Biochemist: The target is a PNK FHA domain-containing protein from Euacanthomorphacea, possibly just one domain of it: MSGFDLVPVDGGDHVHLPPGKTVVGRGPFLGVSDKRVSRQHGLLENLNGQLRLKPIHLNPCFVQSSLSDDPRPLQKDSWHLLHHGDLFSLLPGRFIYEVVAVGREERTPRYSLPQMLCSPSPSNVEETNSPSSSPKQVC

The starting design is an 88-residue minibinder: QSEDEIIEELIKIEDNDEASELLEKSKLSIKGLEKLLKKFIKSKITNRALYVLWMIIEKGKESSSDYSKYAKSLFAEMMKFIKKKLKQ

What does the site look like?

Structural biologist: It is mostly loops. The target offers basic residues, including R26, K35, R36 and R39, a stretch from H57 to P60, F62 on a strand, and proline-containing loops around P71, P73 and P92. All structures and outcomes here are model predictions, and experiments might show something different.

Biochemist: Predict the outcome of N47->V, in binder helix 4, on complex formation.

Structural biologist: Complex formation is predicted to be favoured. The starting design cannot be placed reliably on the target, whereas this candidate docks with V47 against target R36. Valine probably suits the hydrocarbon stem of that arginine better than a polar amide does. This becomes the reference, the best design so far, on which the next substitution is made.

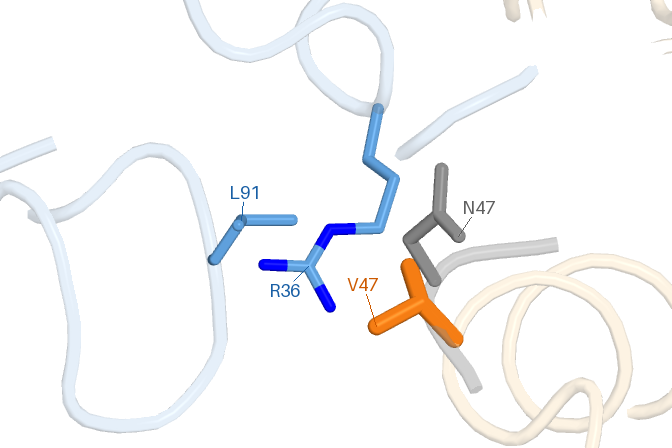
N47->V near target R36 and L91, with the old side chain gray, the new one orange and target residues blue. Each close-up shows one of several predicted models, with close polar atoms joined by dashes; the discussion ignores those that don't recur across predictions.

Biochemist: If E58->Q were made in the same helix, would binding suffer?

Structural biologist: No, predicted binding would improve. The glutamate only grazes target Q75, while glutamine hydrogen-bonds to it, perhaps because an amide can donate as well as accept. Binder K83 also gains a hydrogen bond to the backbone of target L67. Q58 is carried forward.

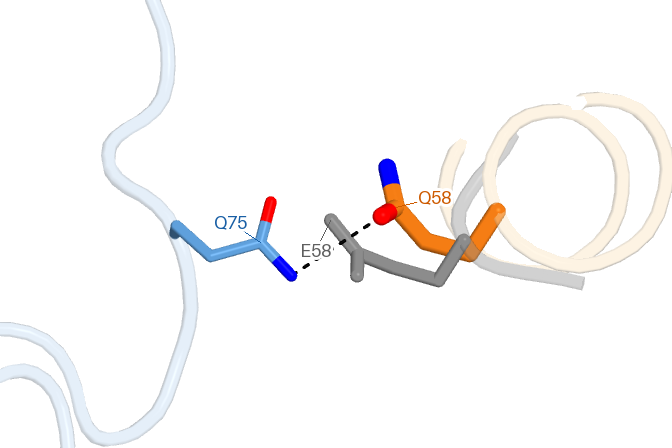
E58->Q beside target Q75.

Biochemist: Is binding preserved, improved or reduced following W54->H, also in helix 4?

Structural biologist: Greatly reduced, by prediction. The tryptophan rests on target P60 and P73, and with histidine the binder has no dependable placement. Proline rings pack well against broad aromatic faces, and the smaller, more polar imidazole probably cannot cover both. W54 stays.

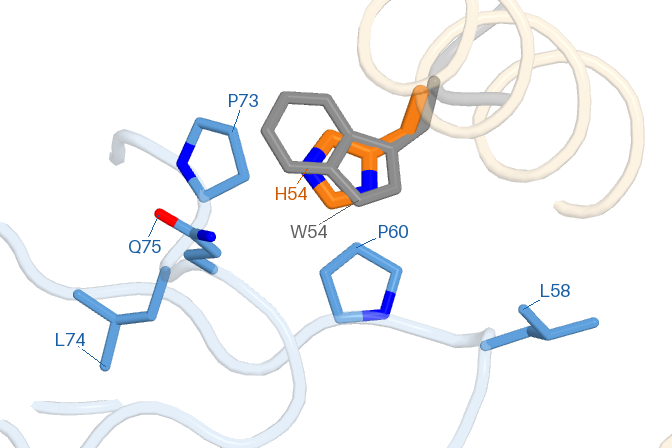
W54->H among target L58, P60, P73, L74 and Q75.

Biochemist: What does D15->E, in a binder loop, do to binding?

Structural biologist: It is predicted to weaken binding sharply. D15 forms a salt bridge with target R26, and the glutamate candidate no longer docks convincingly. The charge is unchanged, which suggests that one extra methylene is enough to misplace the carboxylate. The reference keeps aspartate.

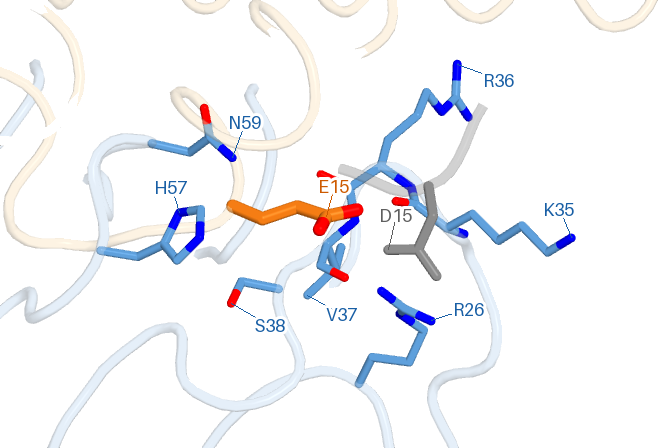
D15->E with nearby target residues including R26, K35 and R36.

Biochemist: Say whether E24->Y, in helix 2, hurts or helps.

Structural biologist: It hurts predicted binding. The glutamate lies against target L58, but tyrosine finds no lasting partner, although a ring might seem a natural match for leucine. A new salt bridge between binder K83 and target D70 apparently does not compensate, so E24 remains.

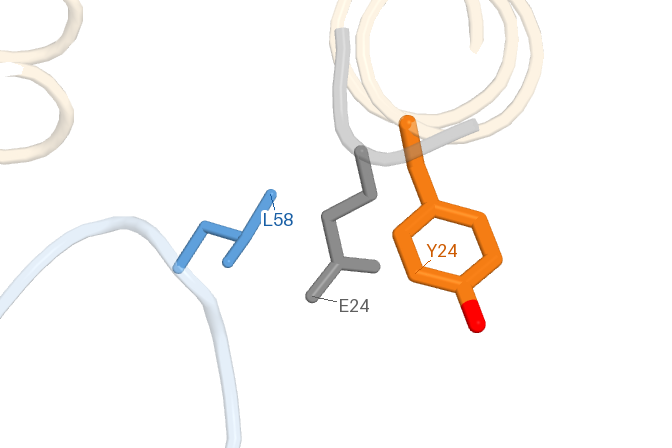
E24->Y near target L58.

Biochemist: How should D17->E, in helix 2, affect complex formation?

Structural biologist: It is predicted to be strongly disfavoured. D17 makes salt bridges with target R26 and R39, hydrogen-bonds to S38 and the R39 backbone, and nestles against those last two residues. With glutamate, no reliable binding arrangement emerges. So many partners probably leave little tolerance for a longer side chain, and the substitution is dropped.

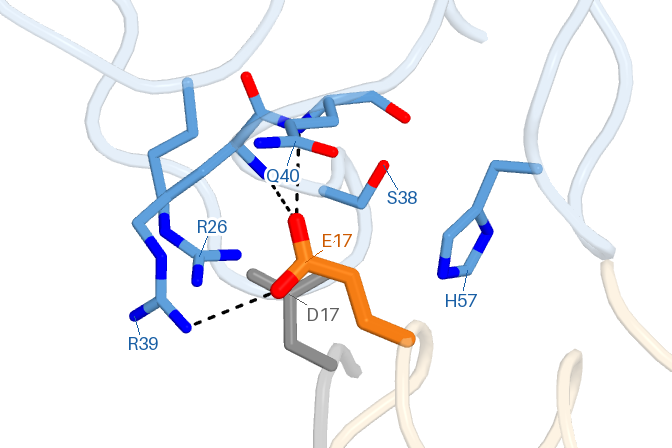
D17->E among target R26, S38, R39, Q40 and H57.

Biochemist: Would binding suffer with D15->W, back in the loop?

Structural biologist: Yes, it is expected to suffer badly. Tryptophan cannot replace the salt bridge to target R26, and the binder's position becomes uncertain. Taken with the glutamate result, this suggests that the loop needs a side chain both short and acidic. The reference stands.

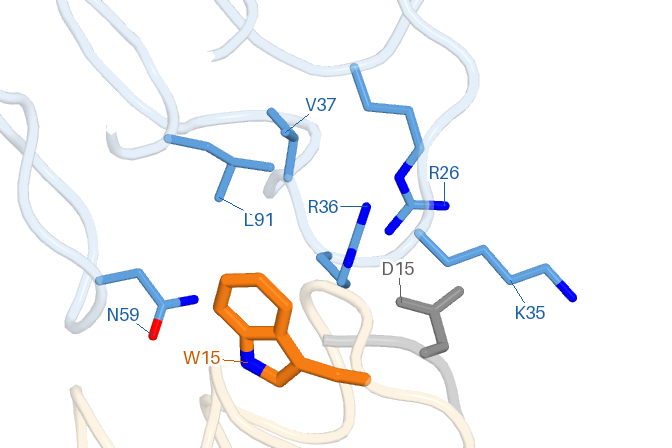
D15->W with target R26, K35, R36, V37, N59 and L91.

Biochemist: Following Y51->A in helix 4, is binding preserved, improved or reduced?

Structural biologist: Improved, in the model. Tyrosine hydrogen-bonds to the backbone of target R36 and touches N59 and P60, while alanine sits against target L58 and N59. Binder E24 gains a salt bridge with target K76, binder V47 reaches target L91, and binder W54 hydrogen-bonds to the target L74 backbone. In exchange, binder N16 and Q58 lose hydrogen bonds to target K35 and Q75 respectively, and binder K80 leaves target D70. Removing the ring may let the helix settle into a better fit. A51 joins the reference.

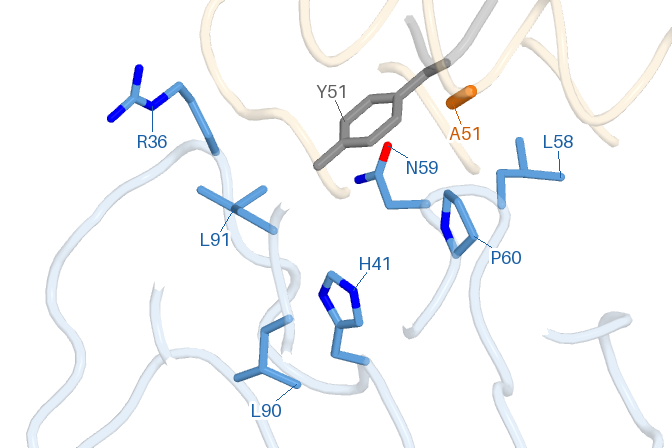
Y51->A with target residues including R36, L58, N59 and P60.

Biochemist: What does S43->H, in helix 3, do?

Structural biologist: Nothing notable; predicted binding holds steady. Neither side chain keeps a contact with the target. A salt bridge from binder D15 to target R39 disappears without evident cost, and the substitution is not adopted here.

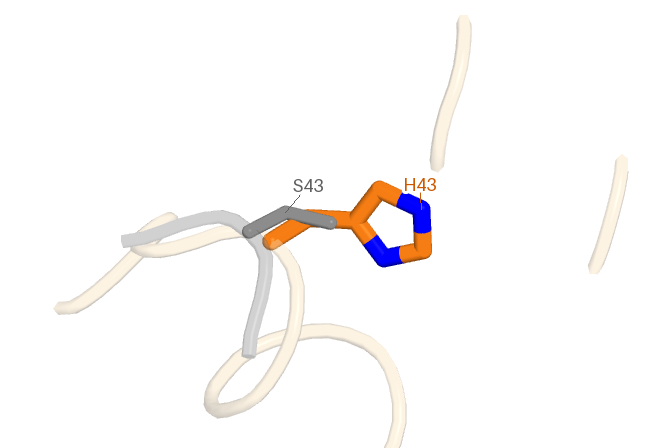
S43->H, with no target residue close enough to be drawn.

Biochemist: Does D17->L hurt or help?

Structural biologist: It hurts modelled binding severely. In this reference, D17 still pairs with target R26 and R39 and hydrogen-bonds to the R39 backbone. Leucine has a similar branched shape but can make none of those bonds, which likely explains why no trustworthy complex emerges. D17 is retained.

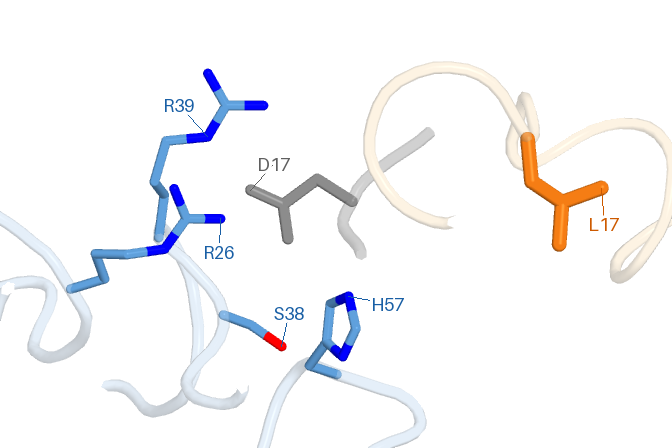
D17->L beside target R26, S38, R39 and H57.

Biochemist: Predict the outcome of D17->S on complex formation.

Structural biologist: It is predicted to be heavily disfavoured. Serine merely brushes target H57, in place of aspartate's bonds to the two arginines. Being small and polar seems insufficient: glutamate, leucine and serine together point to a need for negative charge at aspartate's reach. The reference is unchanged.

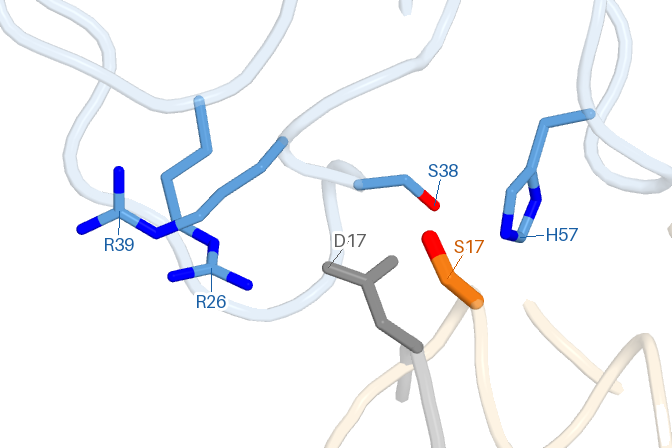
D17->S with target R26, S38, R39 and H57.

Biochemist: If I82->L were made in helix 5, would binding suffer?

Structural biologist: No, it is predicted to improve. Both isomers contact target P92. Elsewhere, binder N16 regains its backbone hydrogen bond with target K35 and binder K83 bonds to the target D69 backbone, while binder D15 and E24 lose salt bridges to target R39 and K76 respectively. Leucine may sit more comfortably in the helix, though the contacts offer no clear explanation. L82 is carried forward.

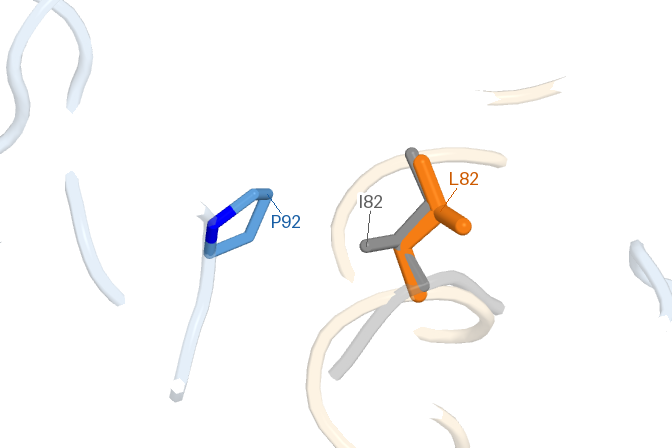
I82->L next to target P92.

Biochemist: Is binding preserved, improved or reduced with M79->Y, in that same helix?

Structural biologist: Much reduced, according to the prediction. Methionine fits among target F62, P71 and P92. Tyrosine keeps the prolines but trades F62 for D70. Further along the binder, L82 loses target P92, K83 its bond to target D69, and L86 its contact with target L91. The rigid ring probably cannot follow methionine's flexible path and unsettles its neighbours. M79 stays.

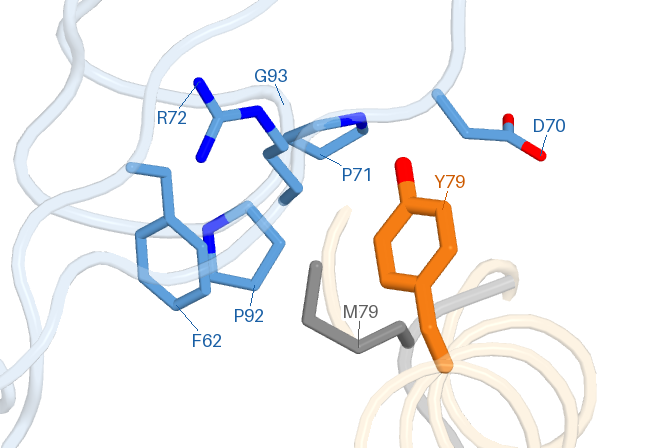
M79->Y among target residues including F62, D70, P71 and P92.

Biochemist: What does L74->M, also in helix 5, do to binding?

Structural biologist: Computed binding stays about the same. Neither residue engages the target consistently, which may be why this hydrophobic exchange is tolerated. Binder D15 recovers its salt bridge with target R39, but the reference keeps leucine.

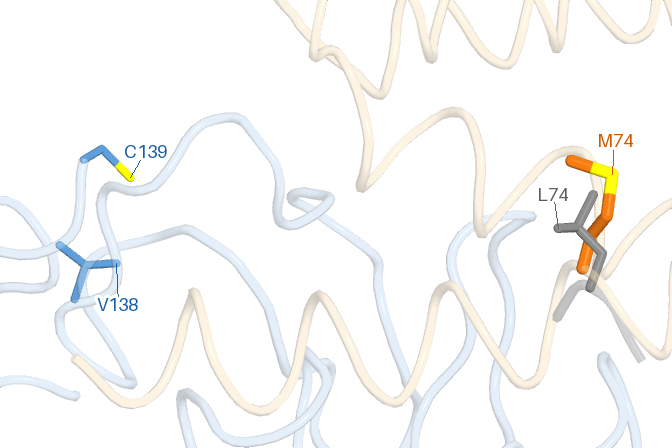
L74->M with target V138 and C139.

Biochemist: Say whether K85->I, at the end of helix 5, hurts or helps.

Structural biologist: It is predicted to hurt a great deal. Neither side chain has a stable target contact. Binder D17 loses a hydrogen bond to target H57 and binder N16 gains one to target N59, but those changes hardly explain so large a drop. K85 is kept.

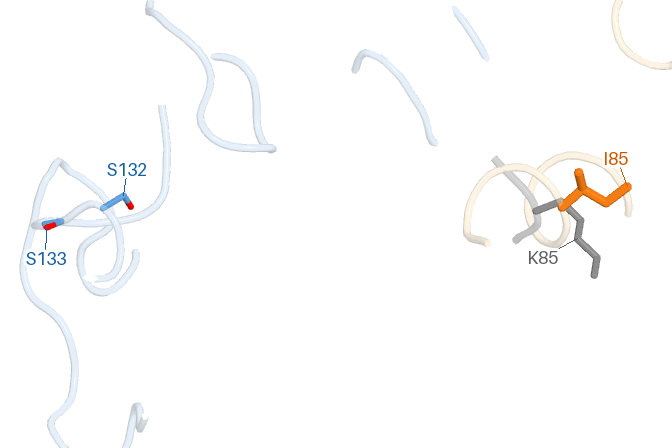
K85->I with target S132 and S133.

Biochemist: What is the outcome of N16->A + S43->H, in helices 2 and 3, for complex formation?

Structural biologist: It is predicted to be favoured. Alanine keeps the backbone-to-backbone hydrogen bond with target K35 and the packing against R36, giving up asparagine's bond to the R36 backbone. Binder position 43 still has no steady partner. Binder D15 regains target R39, while binder K83 and L86 lose contact with target P71 and L91 respectively. Alanine's preference for helices may contribute, since S43->H was neutral in an earlier reference, but without N16->A alone the credit belongs to the pair. Both are carried forward.

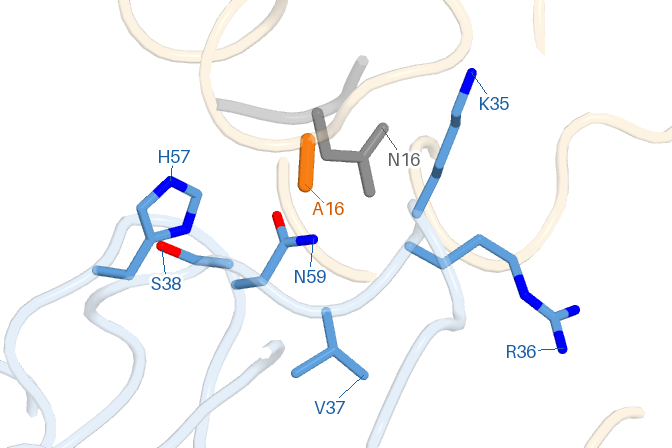
N16->A near target K35, R36, V37, S38, H57 and N59.

Biochemist: Would binding suffer if L23->Y were made in helix 2?

Structural biologist: No, it is expected to hold steady. Leucine scarcely reaches target L58, whereas tyrosine lies against it. The added contact brings no evident benefit, so L23 remains.

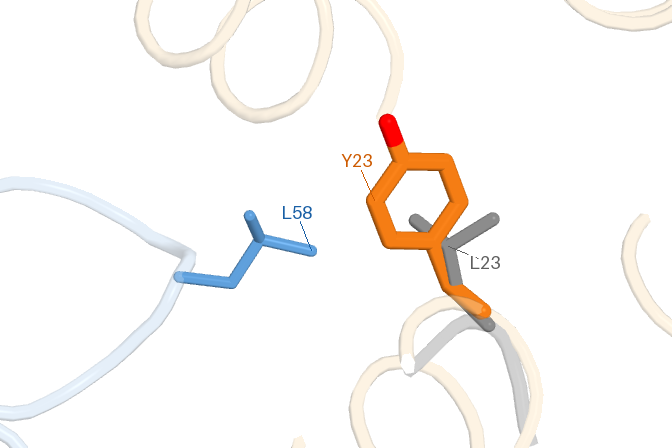
L23->Y beside target L58.

Biochemist: In the present reference, is binding preserved, improved or reduced following M79->Y?

Structural biologist: Predicted binding is reduced, though less drastically than before. Methionine's contacts with target F62, P71 and P92 give way to tyrosine lying along P71, R72 and P73 and hydrogen-bonding to the P71 backbone. The binder shifts: its A16 picks up target S38 and H57, and its V47 meets target N59. However, binder D15 loses its salt bridge to target R39, and binder D17 loses packing against that arginine and its bond to target H57. Both tyrosine candidates lose contact with target F62, suggesting a poor fit there. Methionine stays.

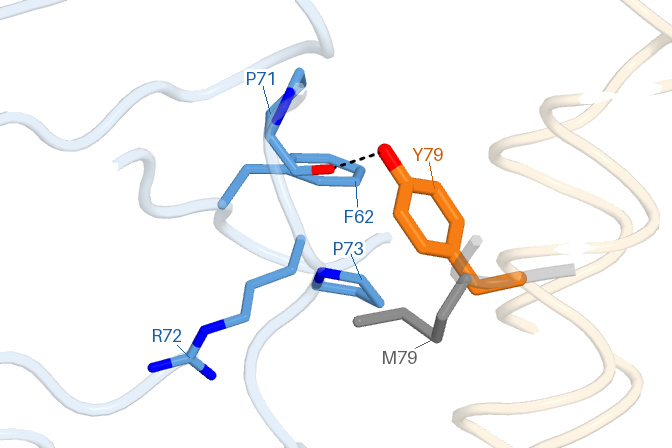
M79->Y with target F62, P71, R72 and P73.

Biochemist: Which design comes out best overall?

Structural biologist: The one carrying N16->A + S43->H + N47->V + Y51->A + E58->Q + I82->L. It is predicted to bind far better than the start, with a confidently modelled interface. Its sequence is: QSEDEIIEELIKIEDADEASELLEKSKLSIKGLEKLLKKFIKHKITVRALAVLWMIIQKGKESSSDYSKYAKSLFAEMMKFLKKKLKQ

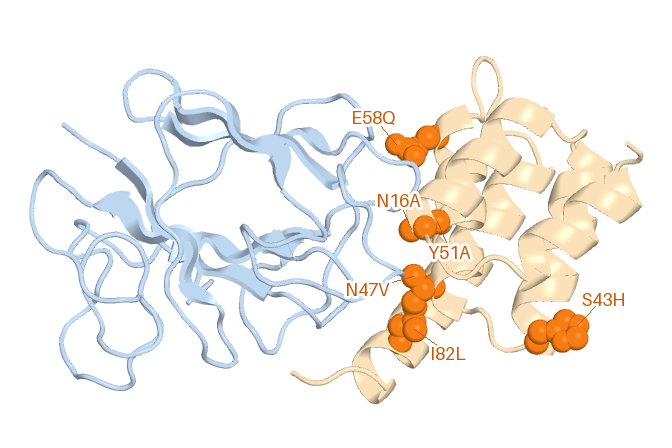
The final complex, with the target pale blue, the binder pale orange and side chains that differ from the start as orange spheres.

Biochemist: So what does this target want from a binder?

Structural biologist: The predictions favour an acidic anchor beside a hydrophobic surface. The anchor is aspartate at binder positions 15 and 17, both pairing with target R26 and R39, with the latter aspartate also bonding to target S38 and H57. Between them, alanine suffices for a backbone bond to target K35.

On helix 4, they favour valine at 47 against target R36 and L91, a small residue at 51 against target L58 and N59, tryptophan at 54 across target P60 and P73, and an amide at 58 for target Q75. On helix 5, they favour flexible methionine at 79 among target F62, P71 and P92, and leucine at 82 against P92.

They argue against lengthening or neutralising either aspartate, shrinking binder W54 to histidine, or placing tyrosine at binder positions 24, 51 or 79. They also disfavour isoleucine at 85, so a position without a steady target contact is not automatically free to change.